The starting design was a 68-residue minibinder with three helices, and it had no reliably predicted way of sitting on its target, the esterase YqiA from Pseudomonadota.

Target sequence: MIVYLHGFCSSPRSEKATLLGRRMAERALADRFWCEQLPPGPRQAIEFVEGVLAKCRTRPALVGSSLGGYYATHLAEKHDLRAVLINPAAFAYRSLAPAVGRHRNLHTGEPFEFTERHLAELARLEVPRLSHPERFWLLVETGDEVLDYREAVEKYSGARQTVIEGGDHSFRHFADYLDAIIDFSLAP

Starting binder: MSTFSEEEKERIYEEFKKMVRRLKEFAEKQGNTKKRKEAKKKRTKLILGDLSIEEKVELIEEFRKLIS

Computed backbone of the complex, before any changes:
């Protein structure tokens, strides 16, 4: 099972989630891919995903982009899982502080509020040090205009790292890594 | 399937990055105003979402209207 965690204001309709889900279907692995809308509150999102992880018959792996990478780090550390992190928000409570207020989901248009309490919840999810860095695979593009990739490189020291010169926050080379991500996530 | 060629996608990605920088610069010029806070919120919200190429095109136009 691969559990995909989308970013802030995003949904299962994200380009990366769609590409990964499609590639898994092409490989006859459609029943081993999970991606659903996360609740906007960080505590709610973690509890929602934990409910999914508890129902997996085989050990799941996590794939997360941006904020979803921050969640994937917390869940993988807590539940002793593998995680693939795509341009992750290594310090999400800092990165999302300016976003306090009202928003709409980029794909569904559904309104939600992001609050100071939600920032505090993000801060509580921080993993200061990875117990098992070898379970993580960091993928970053150095051209990321939103996040400083060097923060992630430092935070995930000891993990497998793919650092691509250029690109942007969307991680435009994602399609080149689909099979490698699936193989890493599903390895025995 | 995207309706854009790979060359068109590259131009859109680069234009979107430039607009994100312009929105940051616009917010910095507003001082401590409602416009500064709104611009920062829009930049953070829209960049941290996992946007399709089509969504980037739409938002480029929205950003131009905000800062014009």
């Amino acid at each position: 099972m691969i559990v995909y965690l989308h970013g802030f204001c995003s949904s299962p309709r994200s380009e990366k989630a769609t590409l990964l889900g499609r590639r898994m279907a092409e490989r006859a692995l459609a029943d081993r891919f999970w991606c659903e809308q996360l609740p906007p509150g960080p505590r709610q999102a973690i509890e929602f995903v934990e409910g999914v992880l508890a129902k997996c018959r085989t050990r799941p792996a996590l794939v997360g982009s941006s904020l979803g990478g921050y969640y994937a780090t917390h869940l993988a550390e807590k539940h002793d899982l593998r995680a693939v992190l795509i341009n992750p928000a290594a310090f999400a409570y800092r990165s999302l502080a300016p976003a306090v207020g009202r928003h709409r989901n980029l794909h569904t248009g559904e309104p939600f509020e992001f609050t100071e309490r939600h920032l505090a919840e993000l801060a509580r999810l921080e993993v200061p040090r990875l117990s098992h860095p070898e379970r993580f695979w960091l993928l970053v593009e150095t051209g990321d205009e939103v996040l400083d990739y060097r923060e992630a490189v430092e935070k995930y020291s000891g993990a497998r790292q793919t650092v691509i010169e250029g690109g942007d926050h969307s991680f435009r080379h994602f399609a080149d890594y689909l099979d490698a991500i699936i193989d890493f996530s599903l390895a025995p | 399937m995207s309706t854009f060629s790979e060359e068109e996608k590259e131009r859109i990605y680069e234009e979107f990055k430039k607009m994100v920088r312009r929105l940051k610069e616009f917010a910095e010029k507003q001082g401590n105003t409602k416009k500064r806070k709104e611009a920062k919120k829009k930049r953070t919200k829209l960049i941290l979402g996992d946007l399709s190429i089509e969504e980037k095109v739409e938002l480029i136009e929205e950003f131009r209207k905000l800062i014009s």

All structures and outcomes here come from comparing computed models, and none were measured. Each step was built on the current lead, initially the starting design.

Step 1 was E58K, which was predicted to leave recognition of the target about equal to the current lead's. The charge reversal in helix 3 gave the lysine no consistent partner, and it was not kept.

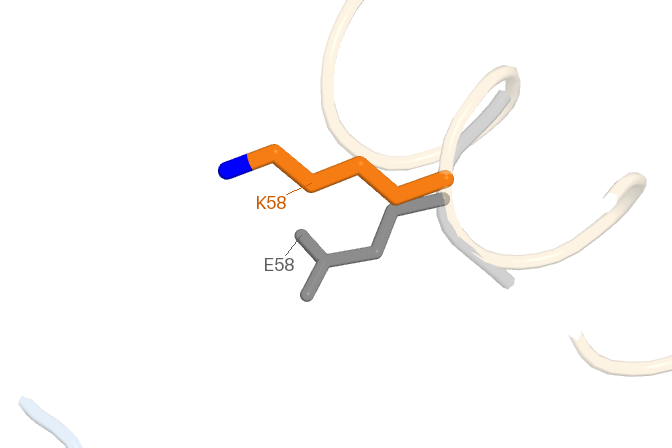
E58K, with no target residue near enough to draw; close-ups show the old side chain in gray, the new in orange and target residues in blue. In every panel, a dashed line is a polar contact in that particular model; some don't hold up in repeat predictions, and the text doesn't count them.

Step 2, K17F, probably impaired recognition, according to the model. An aromatic ring replaced a charge in helix 1, but neither version docked convincingly, so no contact explained the loss.

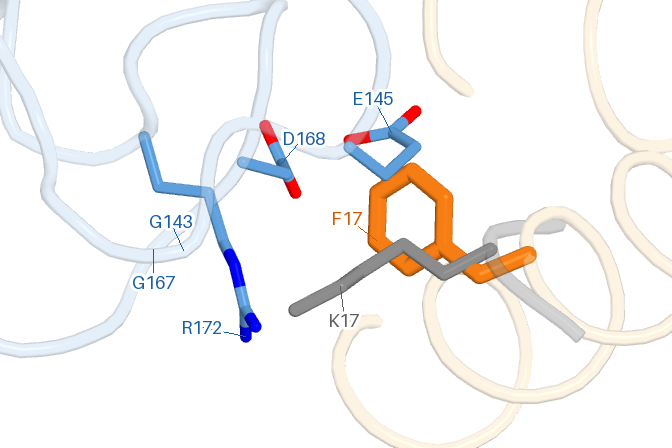
K17F, with target E145, D168 and R172.

Step 3, G49N, gave a binder modelled as equivalent to the current lead. With either residue in the loop after helix 2, the placement remained uncertain.

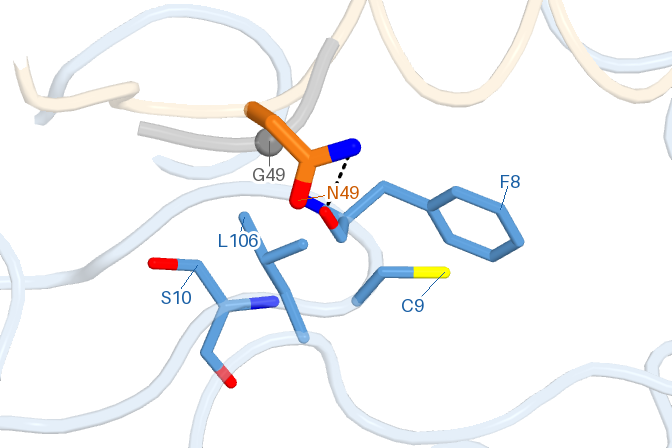
G49N, with target F8, C9, S10 and L106.

Step 4 added Y13R and K41S, which together were expected to make binding no different. R13 in helix 1 lay against target R172 and S41 in helix 2 grazed target P98, but neither mutation was kept.

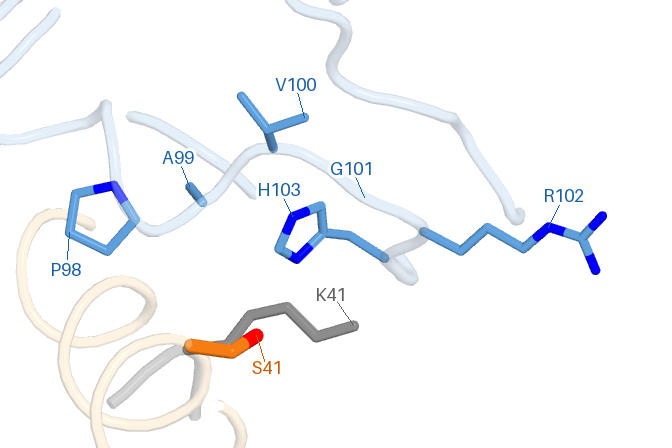
K41S, with the target stretch from P98 to H103.

Step 5 paired L46F with K56E, and predicted recognition matched the current lead's. F46 in helix 2 brushed target V146 and H169, while E56 in helix 3 hydrogen-bonded to target S170. These contacts apparently added too little to matter.

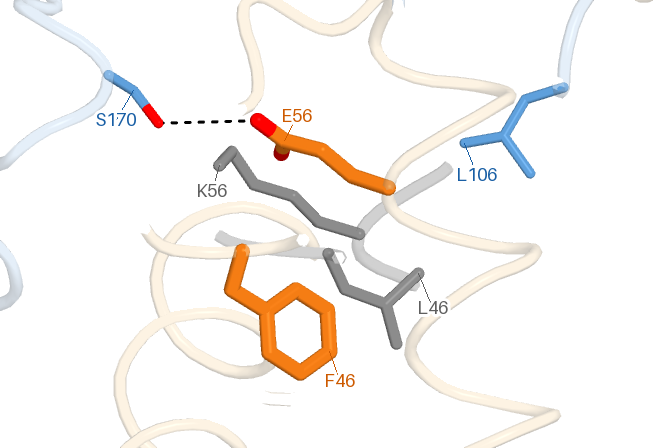
L46F and K56E, with target L106 and S170.

Step 6, K45I with L51M, probably left recognition as it was, per the model. I45 in helix 2 only skimmed target H103, and M51 in the loop rested on target L106. This pair was dropped too.

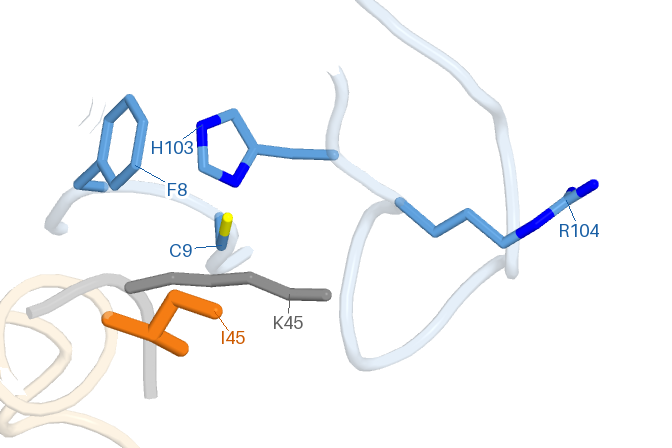
K45I, with target F8, C9, H103 and R104.

Step 7 combined K41Y and D50K, giving a weaker predicted binder. It put a bulky ring on helix 2 and reversed a loop charge, but without a trustworthy pose the loss could not be traced to either.

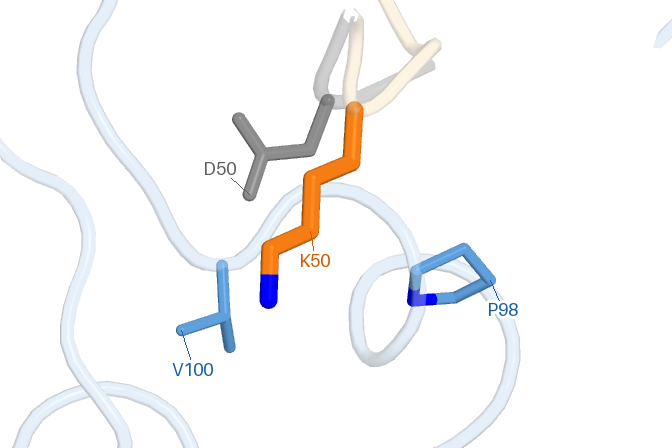
D50K, with target P98 and V100 and the old binder overlaid on the new pose.

Step 8 added Y13K and D50H, which were expected to weaken binding. Again the placement was unresolved. Both pairs that removed D50 had now lost ground, hinting that the aspartate mattered, though neither isolated it.

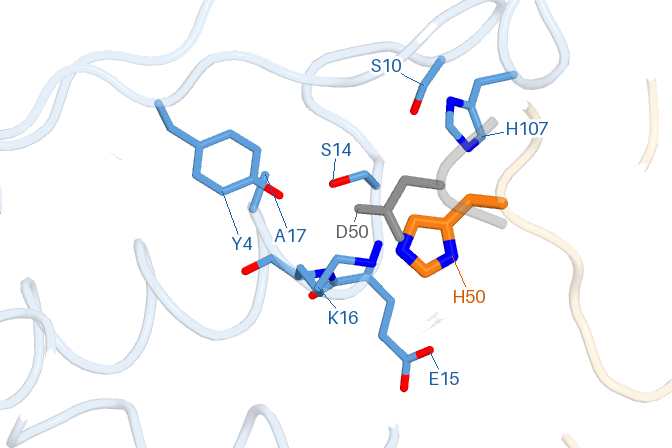
D50H, with target Y4, S10, S14, E15 and K16.

In step 9, E10N, computed recognition was level with the current lead's. The neutral amide in helix 1 made only glancing contact with target R172 and was not kept.

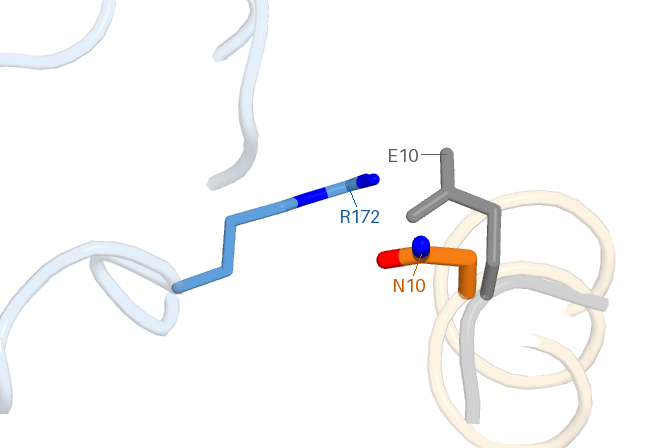
E10N, with target R172.

Step 10, Y13F with R43K, probably left recognition intact in the model. These conservative swaps in helices 1 and 2 did not settle the pose, so the starting design remained the current lead.

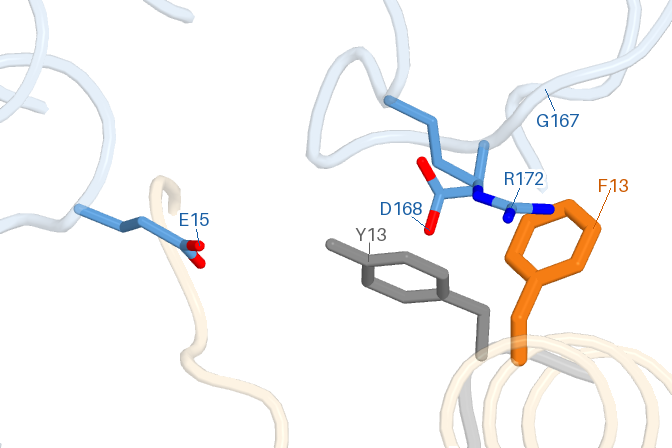
Y13F, with target E15, G167, D168 and R172.

Step 11 combined K41S and L51F, giving a stronger predicted binder. Where there had been no dependable pose, S41 now formed a backbone-to-backbone hydrogen bond with target P98, and both touched target A99 and hydrogen-bonded to its backbone. F51 lay against target C9 and S10.

A small residue may have let helix 2 approach while the ring steadied the loop. K41S had brought no gain alongside Y13R, so L51F or the combination may have been what counted. Both were carried forward.

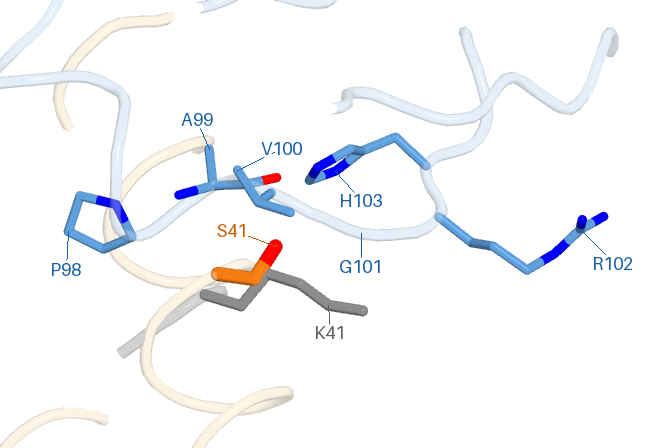
K41S, with target P98, A99 and their neighbours through H103.

Step 12 added E14N and I47A, which were predicted to make binding much tighter. In helix 1, E14 had sat near the like charge of target D168, whereas N14 hydrogen-bonded to target R172. In helix 2, A47 kept the contact that I47 had made with target V146.

Elsewhere, binder D50 gained a hydrogen bond to the backbone of target G7, I53 settled against target E15, and K56 hydrogen-bonded to target S170. Binder Y13 lost its hydrogen bond to target E15. Less repulsion and less bulk plausibly allowed a better seating, though their shares could not be separated. This became the current lead.

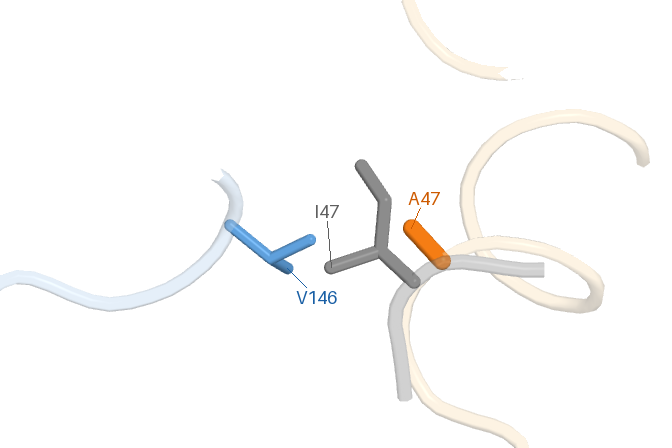
I47A, with target V146.

In step 13, M1Y with E58M, predicted recognition was far poorer than in the current lead. The N-terminal M1 had only grazed target R22, and E58 had only grazed target L106, yet the variant no longer had a reliable pose. Such light contacts did not explain so large a loss, and the pair was discarded.

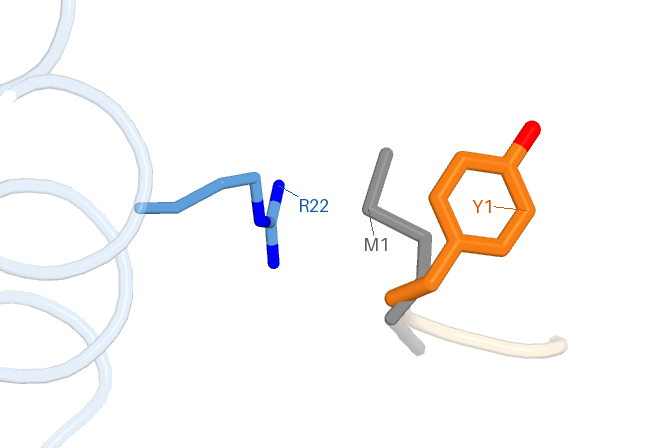
M1Y, with target R22 and the variant overlaid on the earlier design's pose.

Step 14, Y13T with L48I, probably impaired recognition, per the model. Y13 had lain across target S170 and R172, while the shorter threonine only brushed target D168 and R172. L48 in helix 2 had nestled among target S95, L96, V146 and L147, with its backbone hydrogen-bonded to target S66. I48 touched target F8, L96 and V146, and its backbone bonded to target H169 instead.

Binder K17 gained a salt bridge with target D168 but came near the positive R172. Binder K45 traded a hydrogen bond to the backbone of target R104 for contact with H103, while binder T44 lost target L96 and binder D50 lost target Y4. Losing the ring, branching residue 48 nearer its backbone, or both may have shifted the fit. Neither mutation was kept.

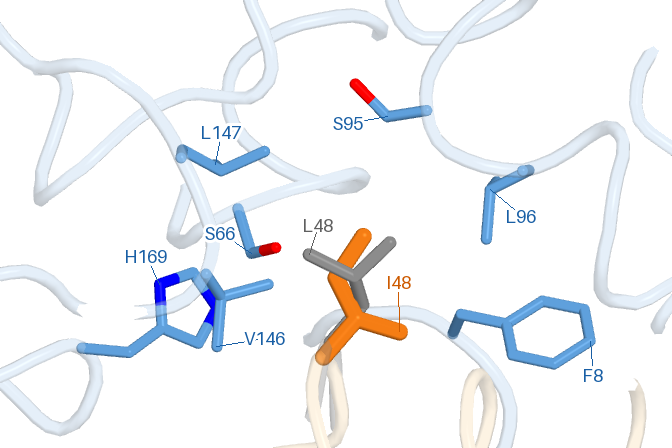
L48I, with target F8, S66, S95, L96, V146, L147 and H169.

Step 15, K45V, gave a stronger modelled binder than the current lead. Valine kept the lysine's contact with target F8 and C9 but gave up its hydrogen bond to the backbone of target R104. Binder S41 also lost its contacts with target A99 and H103.

The gain despite these losses suggests that a compact nonpolar side chain suited this greasy patch better than a flexible, charged one. The similar K45I had shown no benefit, but it came with L51M and before the binder had a settled pose. K45V was carried forward.

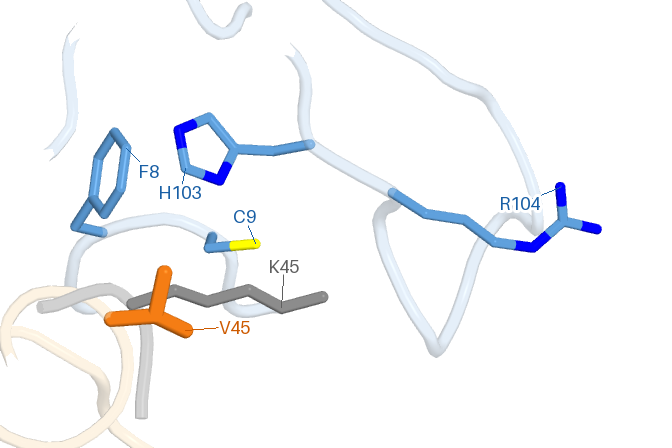
K45V, with target F8, C9, H103 and R104.

Step 16 added E10L and L46I, which were expected to make binding much weaker. E10 had formed a salt bridge with target R172, and leucine found no lasting partner. Residue 46 merely swapped a light touch on target H169 for one on V146. Binder K17 also left target D168, and binder L48 lost target S66 and L147.

The broken salt bridge was a plausible cause, though L46I could have contributed. E10N had been harmless earlier, perhaps because there was then no settled interface to disrupt. The pair was rejected.

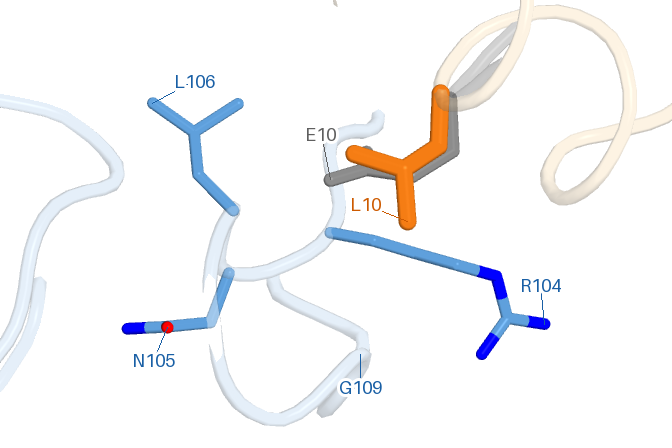
E10L, with target R104, N105, L106 and G109 and the old binder overlaid on the new pose.

The best design overall came from step 15 and carried E14N, K41S, K45V, I47A and L51F. Its predicted binding was far better than the start's, with a confidently modelled interface.

Final binder: MSTFSEEEKERIYNEFKKMVRRLKEFAEKQGNTKKRKEAKSKRTVLALGDFSIEEKVELIEEFRKLIS

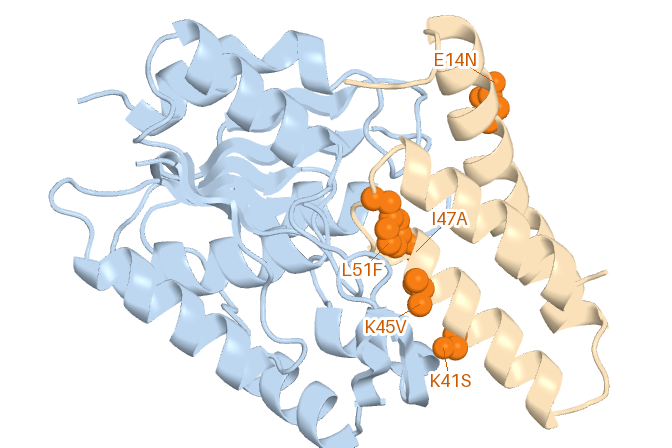
The final complex, with the target pale blue, the binder pale orange and side chains that differ from the start as orange spheres.

On helix 1, the predictions favor an acid at binder position 10, an aromatic ring at 13 and a neutral amide at 14, all meeting target R172. Binder K17 and R21 complement the acidic patch of target E145 and D168. On helix 2, they favor compact side chains, with threonine at 44 against target L96 and A99, valine at 45 against F8 and C9, and alanine at 47 against V146. Leucine at 48 fits among target S95, L96 and L147, with backbone hydrogen bonds to F8 and S66.

In the loop, they favor aspartate at 50, which forms a salt bridge with target K16 and hydrogen bonds with Y4 and S14, and phenylalanine at 51 against target S10. Helix 3 adds a salt bridge from E55 to target R13, a hydrogen bond from K56 to target S170, and nonpolar contacts from I53 to target E15 and from L59 to target L106.

The models argue against an acid near target D168, a lysine at binder position 45, and replacing binder E10, Y13, L48 or D50 in the settled interface. Apart from position 45, those cautions rest on paired mutations and are less certain.